Substitutions in a nanobody directed at arsenate reductase

The target was arsenate reductase from Alphaproteobacteria: MQNTDVIIYHNPRCATSRNVVGLVRAMGYEPHIIEYLKTPPTPEMLLWLANRANVSIREFLRTKEPAYKKQGLDDETLPDDVIASKMHDYPELINRPIVVCPKGVQLCRPAEKVTNLLILPEE

The starting binder was a nanobody: QVQLQESGGGLVQPGGSLRLSCAASGFTLRNSWTNWVRQAPGEGREWVSSINPGGDSTYYADSVKGRFTIARDNVKNTLYLLMDSLKSDDTAVYYCARVELPEYGDEPAYRSWGQGTQVTVSS

In silico complex, binder last:
């Protein structure tokens, strides 16, 4: 039927990330999976994802990671390009799953958020 | 060998209730994503609801939230859709569907479908 491109920045060890992959497939899509821990997005890509999601890049940070404080990311005065560079260098800082589709980009935590992003084929 | 058999459809007045059943064989429900999908005459298929393999997460299309409940009985290996407050635009053939996720990578998921059960909501 309709072939809608869906990209998921995925961590297979994360239950929420696994649930989003399964739900996207249950909804009838075959997503392209990027394991961001193996293939970290560039700082430019991270900035693009945040811009497309219409959020601060800080919405994509895992603030519970030890690297968050160790790399000084709790300093709210840091410019976005510095934050993106740190996320590239320490990809465990990247929150997941991030879903990309024609409608937009969203961090899908909880997993149910992906149902608002993926609109079923139109009438 | 995988089989899904839907039942419980019928004719009901607006505001009424129905319980659909899907008897599964050839796999166990707790090992797969299982879903309800519906198709109205002349329309494409519409995802309705899903339950994850663990059974701890359920998901609903916006059109049915608050009115439909997906449930399962692991002992009977049976999936249910509890439908309340039925409206005329819920009229459709309802299918039980199974999605088995690949272990790794972006391999396609394996999908199985039942034959469907008709639900008709009219005055």
């Amino acid at each position: 039927m309709q072939n809608t491109d869906v990209i998921i920045y995925h961590n297979p060890r994360c239950a929420t990330s696994r649930n989003v992959v399964g739900l996207v497939r249950a909804m009838g899509y075959e997503p392209h999976i990027i394991e961001y821990l193996k293939t970290p997005p560039t700082p430019e890509m991270l900035l693009w994802l945040a811009n497309r999601a219409n959020v601060s890049i800080r919405e994509f940070l895992r603030t519970k990671e030890p690297a968050y404080k160790k790399q000084g990311l709790d300093d709210e005065t840091l410019p976005d390009d510095v934050i993106a560079s740190k996320m590239h260098d320490y990809p465990e800082l990247i929150n997941r799953p991030i879903v990309v589709c024609p409608k937009g980009v969203q961090l899908c935590r909880p997993a149910e958020k992906v149902t608002n992003l993926l609109i079923l084929p139109e009438e | 060998q995988v089989q899904l058999q839907e039942s419980g459809g019928g004719l009901v007045q607006p505001g009424g209730s129905l319980r659909l059943s899907c008897a599964a064989s050839g796999f166990t429900l707790r090992n797969s994503w299982t879903n309800w999908v519906r198709q109205a005459p002349g329309e494409g298929r519409e995802w309705v609801s899903s339950i994850n393999p663990g059974g701890d997460s359920t998901y609903y299309a916006d059109s049915v939230k608050g009115r439909f409940t997906i449930a399962r009985d692991n002992v009977k290996n049976t999936l249910y859709l509890l439908m309340d407050s039925l409206k005329s635009d819920d009229t459709a053939v309802y299918y039980c569907a199974r999605v088995e996720l690949p272990e790794y990578g972006d391999e396609p998921a394996y999908r199985s479908w039942g034959q469907g059960t008709q639900v008709t909501v009219s005055s």

The site centered on a target helix carrying N19, L23, R25, A26 and M27, with the following loop through E30 and a second helix around E112. In the starting binder, W33, W47 and Y59 covered the largely nonpolar patch around target L23, while CDR3 met target R25 and E30. Numbering is sequential along each chain, and residues belong to the binder unless marked as the target's. All structures and binding changes here were computed, and none was observed in an experiment. Each variant was made from the best design so far, called the parent.

With L101->W + P108->N in CDR3, predicted affinity was far lower. L101 had rested against target R25 and P108 had grazed target E30, but the variant could not be placed reliably, leaving the cause unclear.

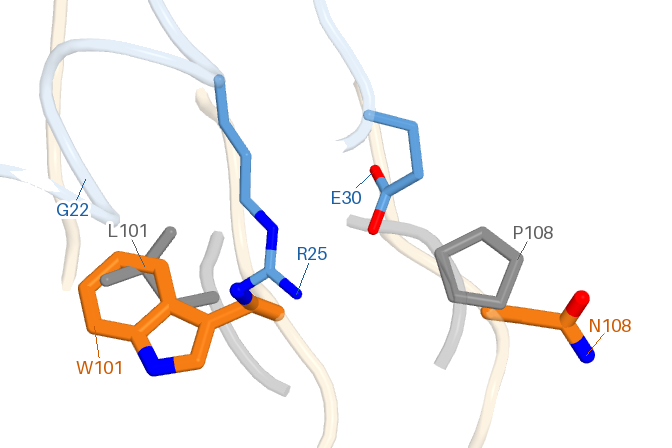
L101->W + P108->N is shown near target G22, R25 and E30, with old side chains gray, new ones orange and target residues blue. Throughout, dashed lines are the polar contacts of just the one model drawn; some don't hold up in repeat predictions, and the text doesn't count them.

The L101->N + R111->Y variant's predicted engagement remained about steady, and the parent was kept. Asparagine still touched target R25. In CDR3, R111 had hydrogen-bonded to the backbone of target R25 and Y29 and formed a salt bridge with target E30; tyrosine kept only the first bond. A new salt bridge from E103 to target R18 may have compensated.

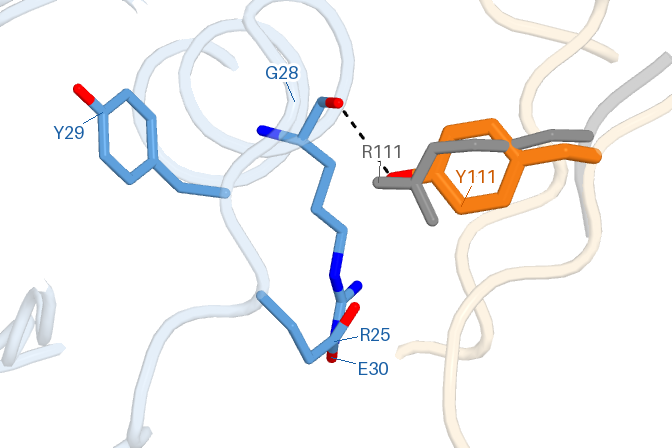
R111->Y is shown with target R25, G28, Y29 and E30.

The CDR3 pair E107->R + Y110->E was predicted to enhance affinity and became the parent. Position 107 only brushed target E30 before and after, position 110 made no lasting contact, and P102 left target R25. These contacts did not explain the gain, though removing a negative charge near target E30 may have eased repulsion.

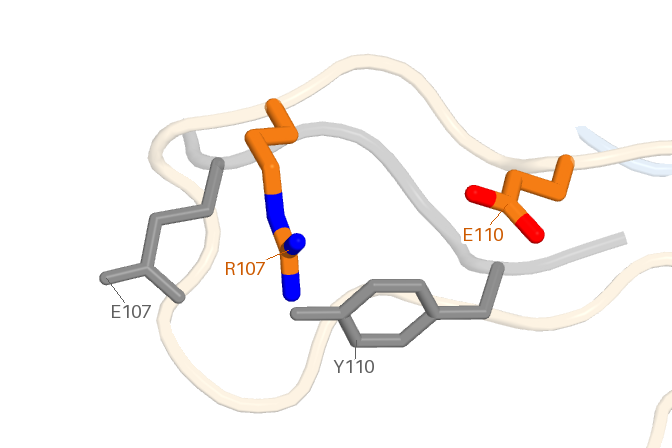
E107->R + Y110->E is shown, with no target residue close enough to draw.

For S57->Y + Y59->R + R111->Y, the model expected binding to fall sharply. In CDR2, S57 and Y59 had hydrogen-bonded to target N19, and Y59 had lain against target L23, A111 and E112. With R111 also replaced and no dependable bound structure, no single substitution could be blamed.

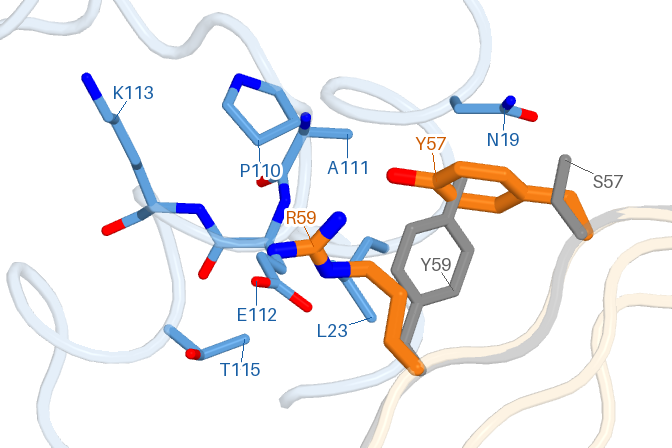
Y59->R + S57->Y is overlaid on the parent's pose near target N19, L23, A111 and E112.

Relative to the parent, L101->D + A109->M in CDR3 made the modelled interaction weaker. Aspartate lost leucine's contact with target R25, despite their opposite charges. Methionine touched target R25 and E30, but alanine's backbone hydrogen bond to the latter disappeared. The added bulk apparently did not repay these losses.

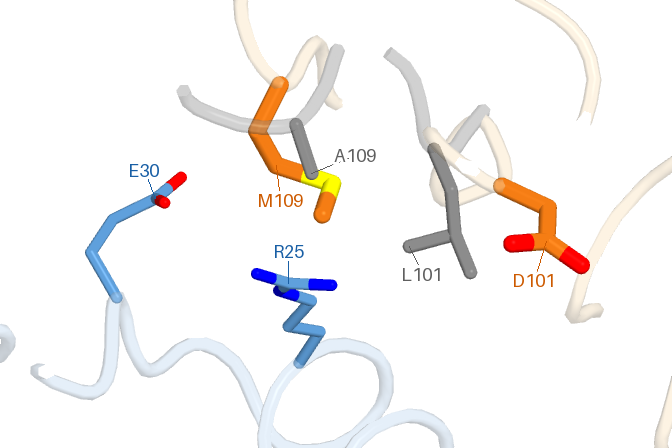
A109->M + L101->D is shown beside target R25 and E30.

Once S57->T + R111->Y was in the sequence, predicted affinity was much lower. Both position 57 and Y59 lost their hydrogen bonds to target N19. Y111 bonded to target E30 but gave up arginine's bonds to the backbone of target R25 and Y29. Disturbing both ends of the interface probably contributed.

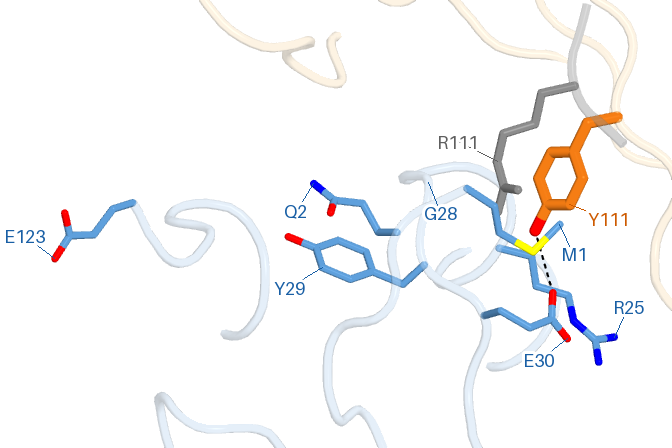
R111->Y is shown among target M1, R25, Y29 and E30.

Engagement likely faded greatly with V99->D + R111->S, for which no convincing complex emerged. In CDR3, V99 had sat against target R25 and A26. Partly burying an aspartate there could be costly, and serine was probably too short to reach arginine's backbone partners.

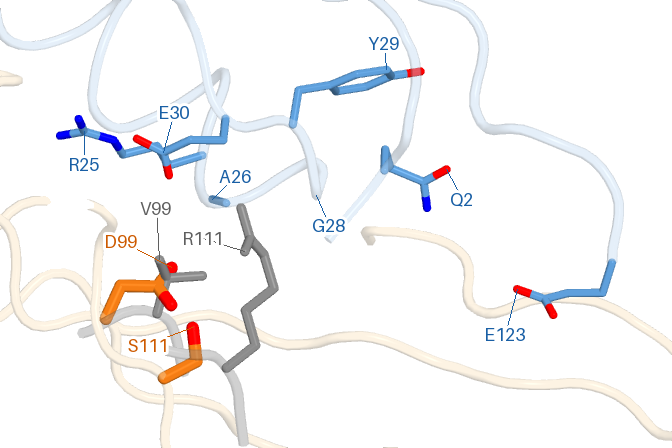
R111->S + V99->D is shown near target R25, A26, Y29 and E30.

T28->A + P108->Y was computed to be affinity-enhancing and was carried forward. Position 28, in CDR1, had no persistent contact in either form. Y108 lay against target E30, which proline had only skimmed, and P102 regained target R25. The larger aromatic surface was a plausible contributor, although it was not tested alone.

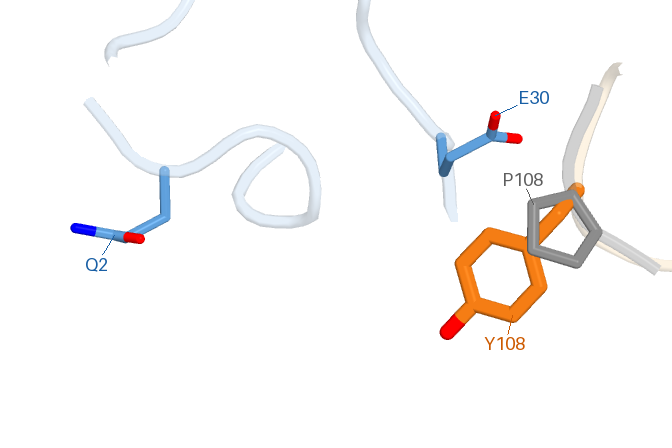
P108->Y is shown with target Q2 and E30.

For N35->H + Y59->R, the model expected a steep fall in binding and found no reliable arrangement. N35, in CDR1, had touched target A26, where histidine may have been too bulky. Arginine at 59 may have been a poor replacement for a flat ring against target L23 and A111, even with acidic target E112 nearby.

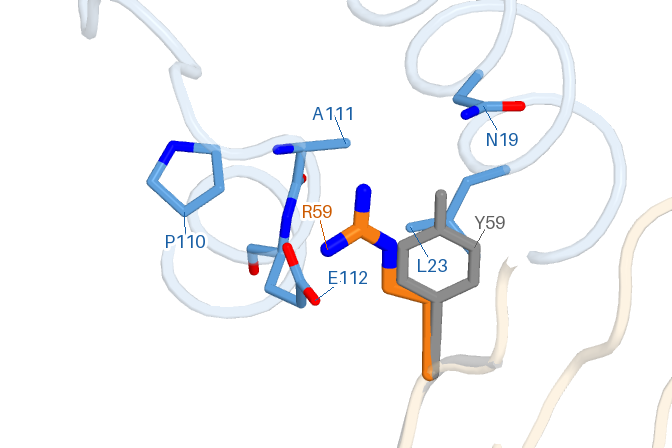
Y59->R is overlaid on the parent's pose near target N19, L23, A111 and E112.

S50->D + A109->Y + R111->I made the predicted interaction far weaker than the parent's, and its geometry was uncertain. S50, in CDR2, had lain at the edge of target L23 and A26, an unlikely home for a charge. A109 had bonded through its backbone to target E30, and isoleucine could not reproduce the side-chain hydrogen bonds or salt bridge of R111.

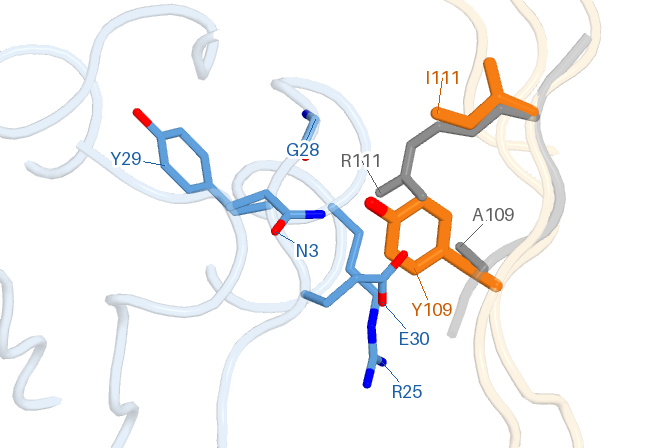
A109->Y + R111->I is overlaid on the parent's pose beside target R25, G28, Y29 and E30.

With D106->G + Y108->A + A109->R in CDR3, computed affinity was much lower. G106 and A108 gained backbone hydrogen bonds to target R25 and E30, respectively. However, the tyrosine ring was gone, position 109 disengaged, N52 lost its bond to target N19, and R111 lost its bond to target R25. The losses seemingly outweighed the new bonds.

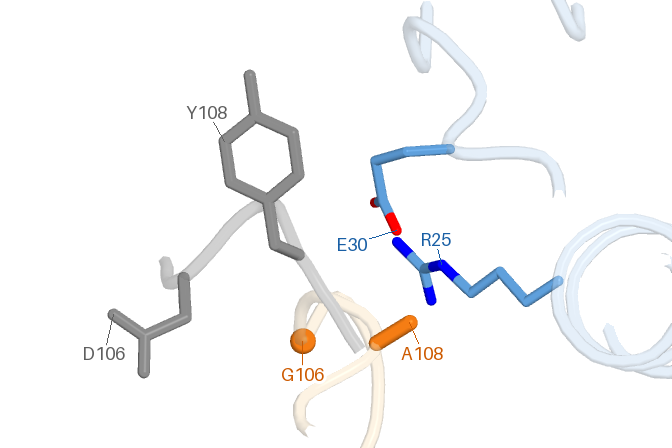
Y108->A + D106->G is shown with target R25 and E30.

The Y59->H + V99->M + A109->K variant's modelled engagement stayed roughly level, so the parent was retained. The binder shifted: H59 hydrogen-bonded to target E112, and the longer M99 reached the nonpolar target residues M27, L120 and P121. Meanwhile, position 109 lost target E30 and W47 left target L23 and M27, suggesting an even trade.

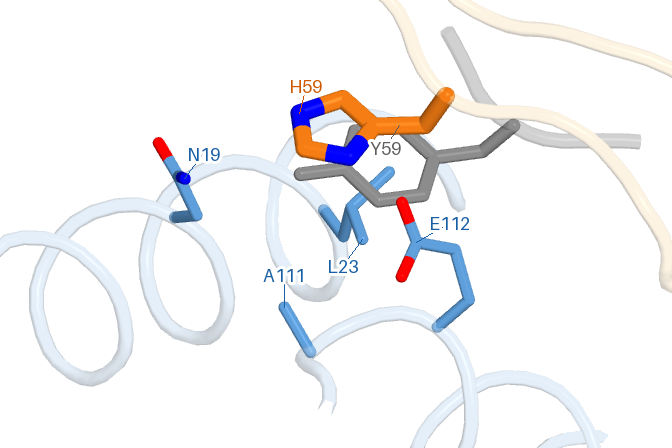
Y59->H is shown with target N19, L23, A111 and E112.

S32->Y + E103->K + D106->G was predicted to enhance affinity and became the parent. Neither position 32 in CDR1 nor 103 in CDR3 held the target before or after, and G106 merely grazed target E30. Elsewhere, hydrogen bonds involving backbone atoms formed from N35 to target A26, E100 to target R25, and R107 to target E30, while some side-chain contacts lapsed. Glycine's flexibility or the removal of two acids may have let CDR3 settle differently.

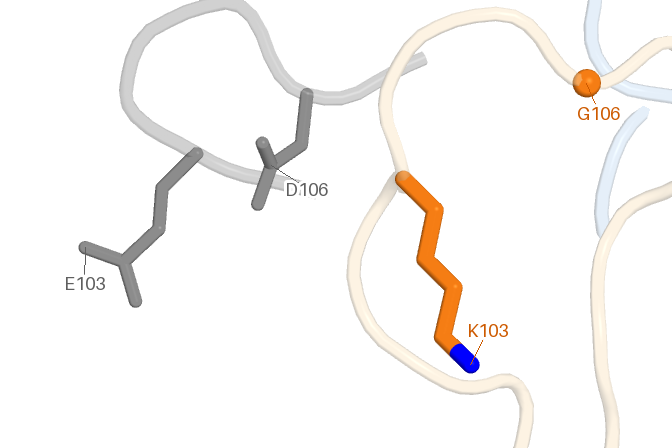
D106->G + E103->K is shown with the old binder overlaid on the new pose and no target residue near enough to draw.

For R107->P + Y108->A + A109->G, binding was expected to fall heavily. R107 and A109 had paired their backbones with those of target E30 and G28, and both positions lost contact. Position 108 moved from target P121 to target E30. Proline lacks a backbone NH and glycine loosens a loop, so either could have undone the pairing.

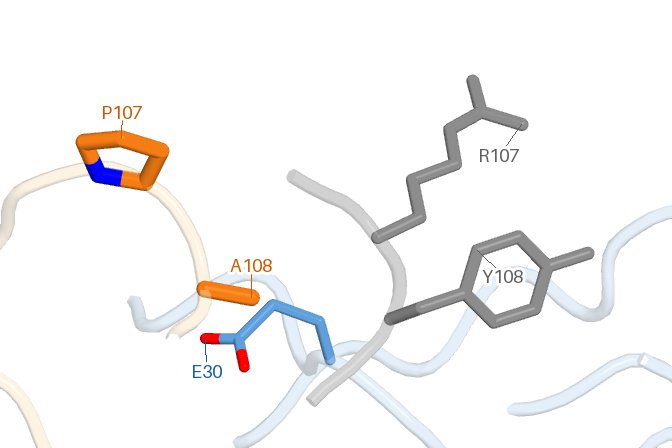
Y108->A + R107->P is shown near target E30, with the old binder overlaid on the new pose.

Compared with the parent, A28->T + R107->E + Y108->P made the modelled interaction much weaker. Position 28 remained out of contact. E107 lost the backbone bond to target E30, perhaps through charge repulsion, and P108 touched that residue instead of target P121. Framework R45 also lost its salt bridge to target E123.

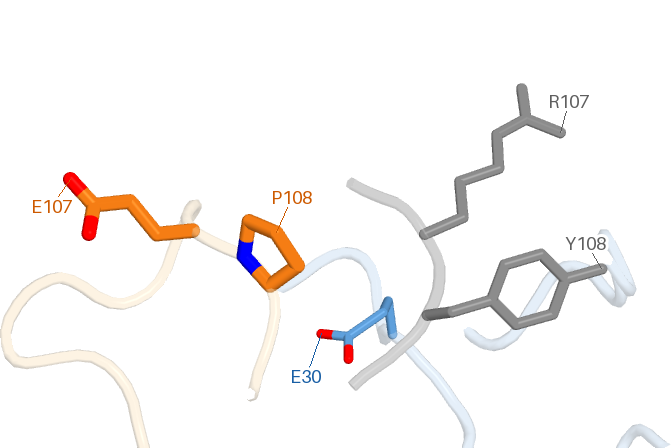
R107->E + Y108->P is shown beside target E30, with the old binder overlaid on the new pose.

Once P102->Q + R107->E was introduced, predicted affinity was far lower. Glutamine lost proline's contact with target R25, as E100 and A109 also lost theirs. E107 left target E30 for target M1, again consistent with two acids repelling, although the substitution was never isolated.

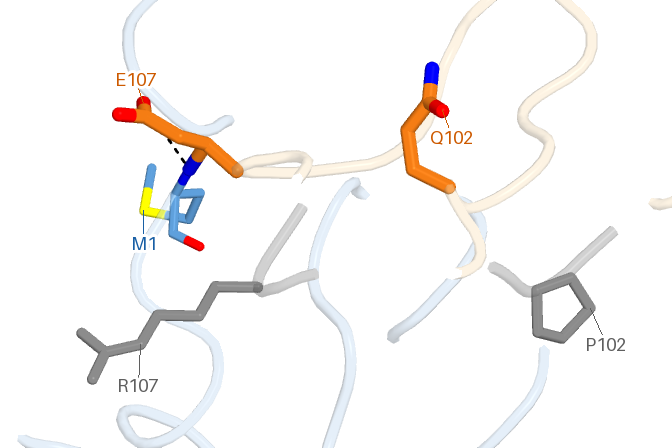
R107->E + P102->Q is shown with target M1 and the old binder overlaid on the new pose.

The best design carried T28->A + S32->Y + E103->K + D106->G + E107->R + P108->Y + Y110->E and was predicted to bind far better than the start, with a confidently modelled interface: QVQLQESGGGLVQPGGSLRLSCAASGFALRNYWTNWVRQAPGEGREWVSSINPGGDSTYYADSVKGRFTIARDNVKNTLYLLMDSLKSDDTAVYYCARVELPKYGGRYAERSWGQGTQVTVSS

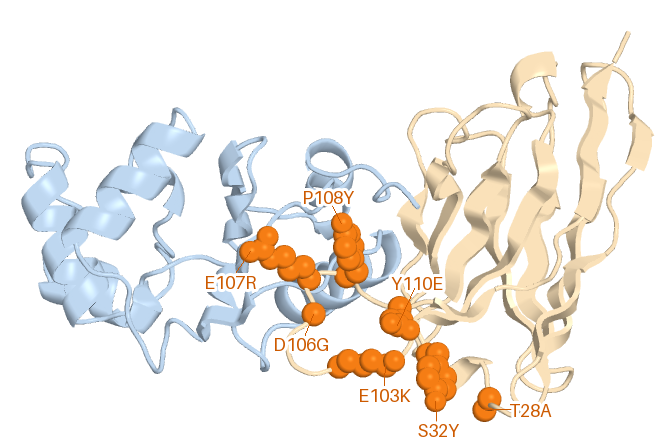
The final complex is shown with the target pale blue, the binder pale orange and side chains that differ from the start as orange spheres.

Overall, the predictions favored keeping aromatic W33, W47 and Y59 over the nonpolar surface around target L23 and M27, with small polar N35 and S57 bonding to target A26 and N19. Position 99 appeared to suit a nonpolar side chain. Methionine there and histidine at 59 were tolerated within one variant.

In CDR3, they favored a loop whose backbone could bond to target R25, G28 and E30, with arginine at 107, tyrosine at 108 against target P121, and a small alanine at 109. R111 and framework R45 supplied positive partners for target E123; all but one variant replacing R111 fared far worse. The predictions disfavored variants with acids at 50, 99, 101 or 107, arginine at 59, or proline at 107 or 108. Because every substitution came with others, these preferences remained inferences from combinations.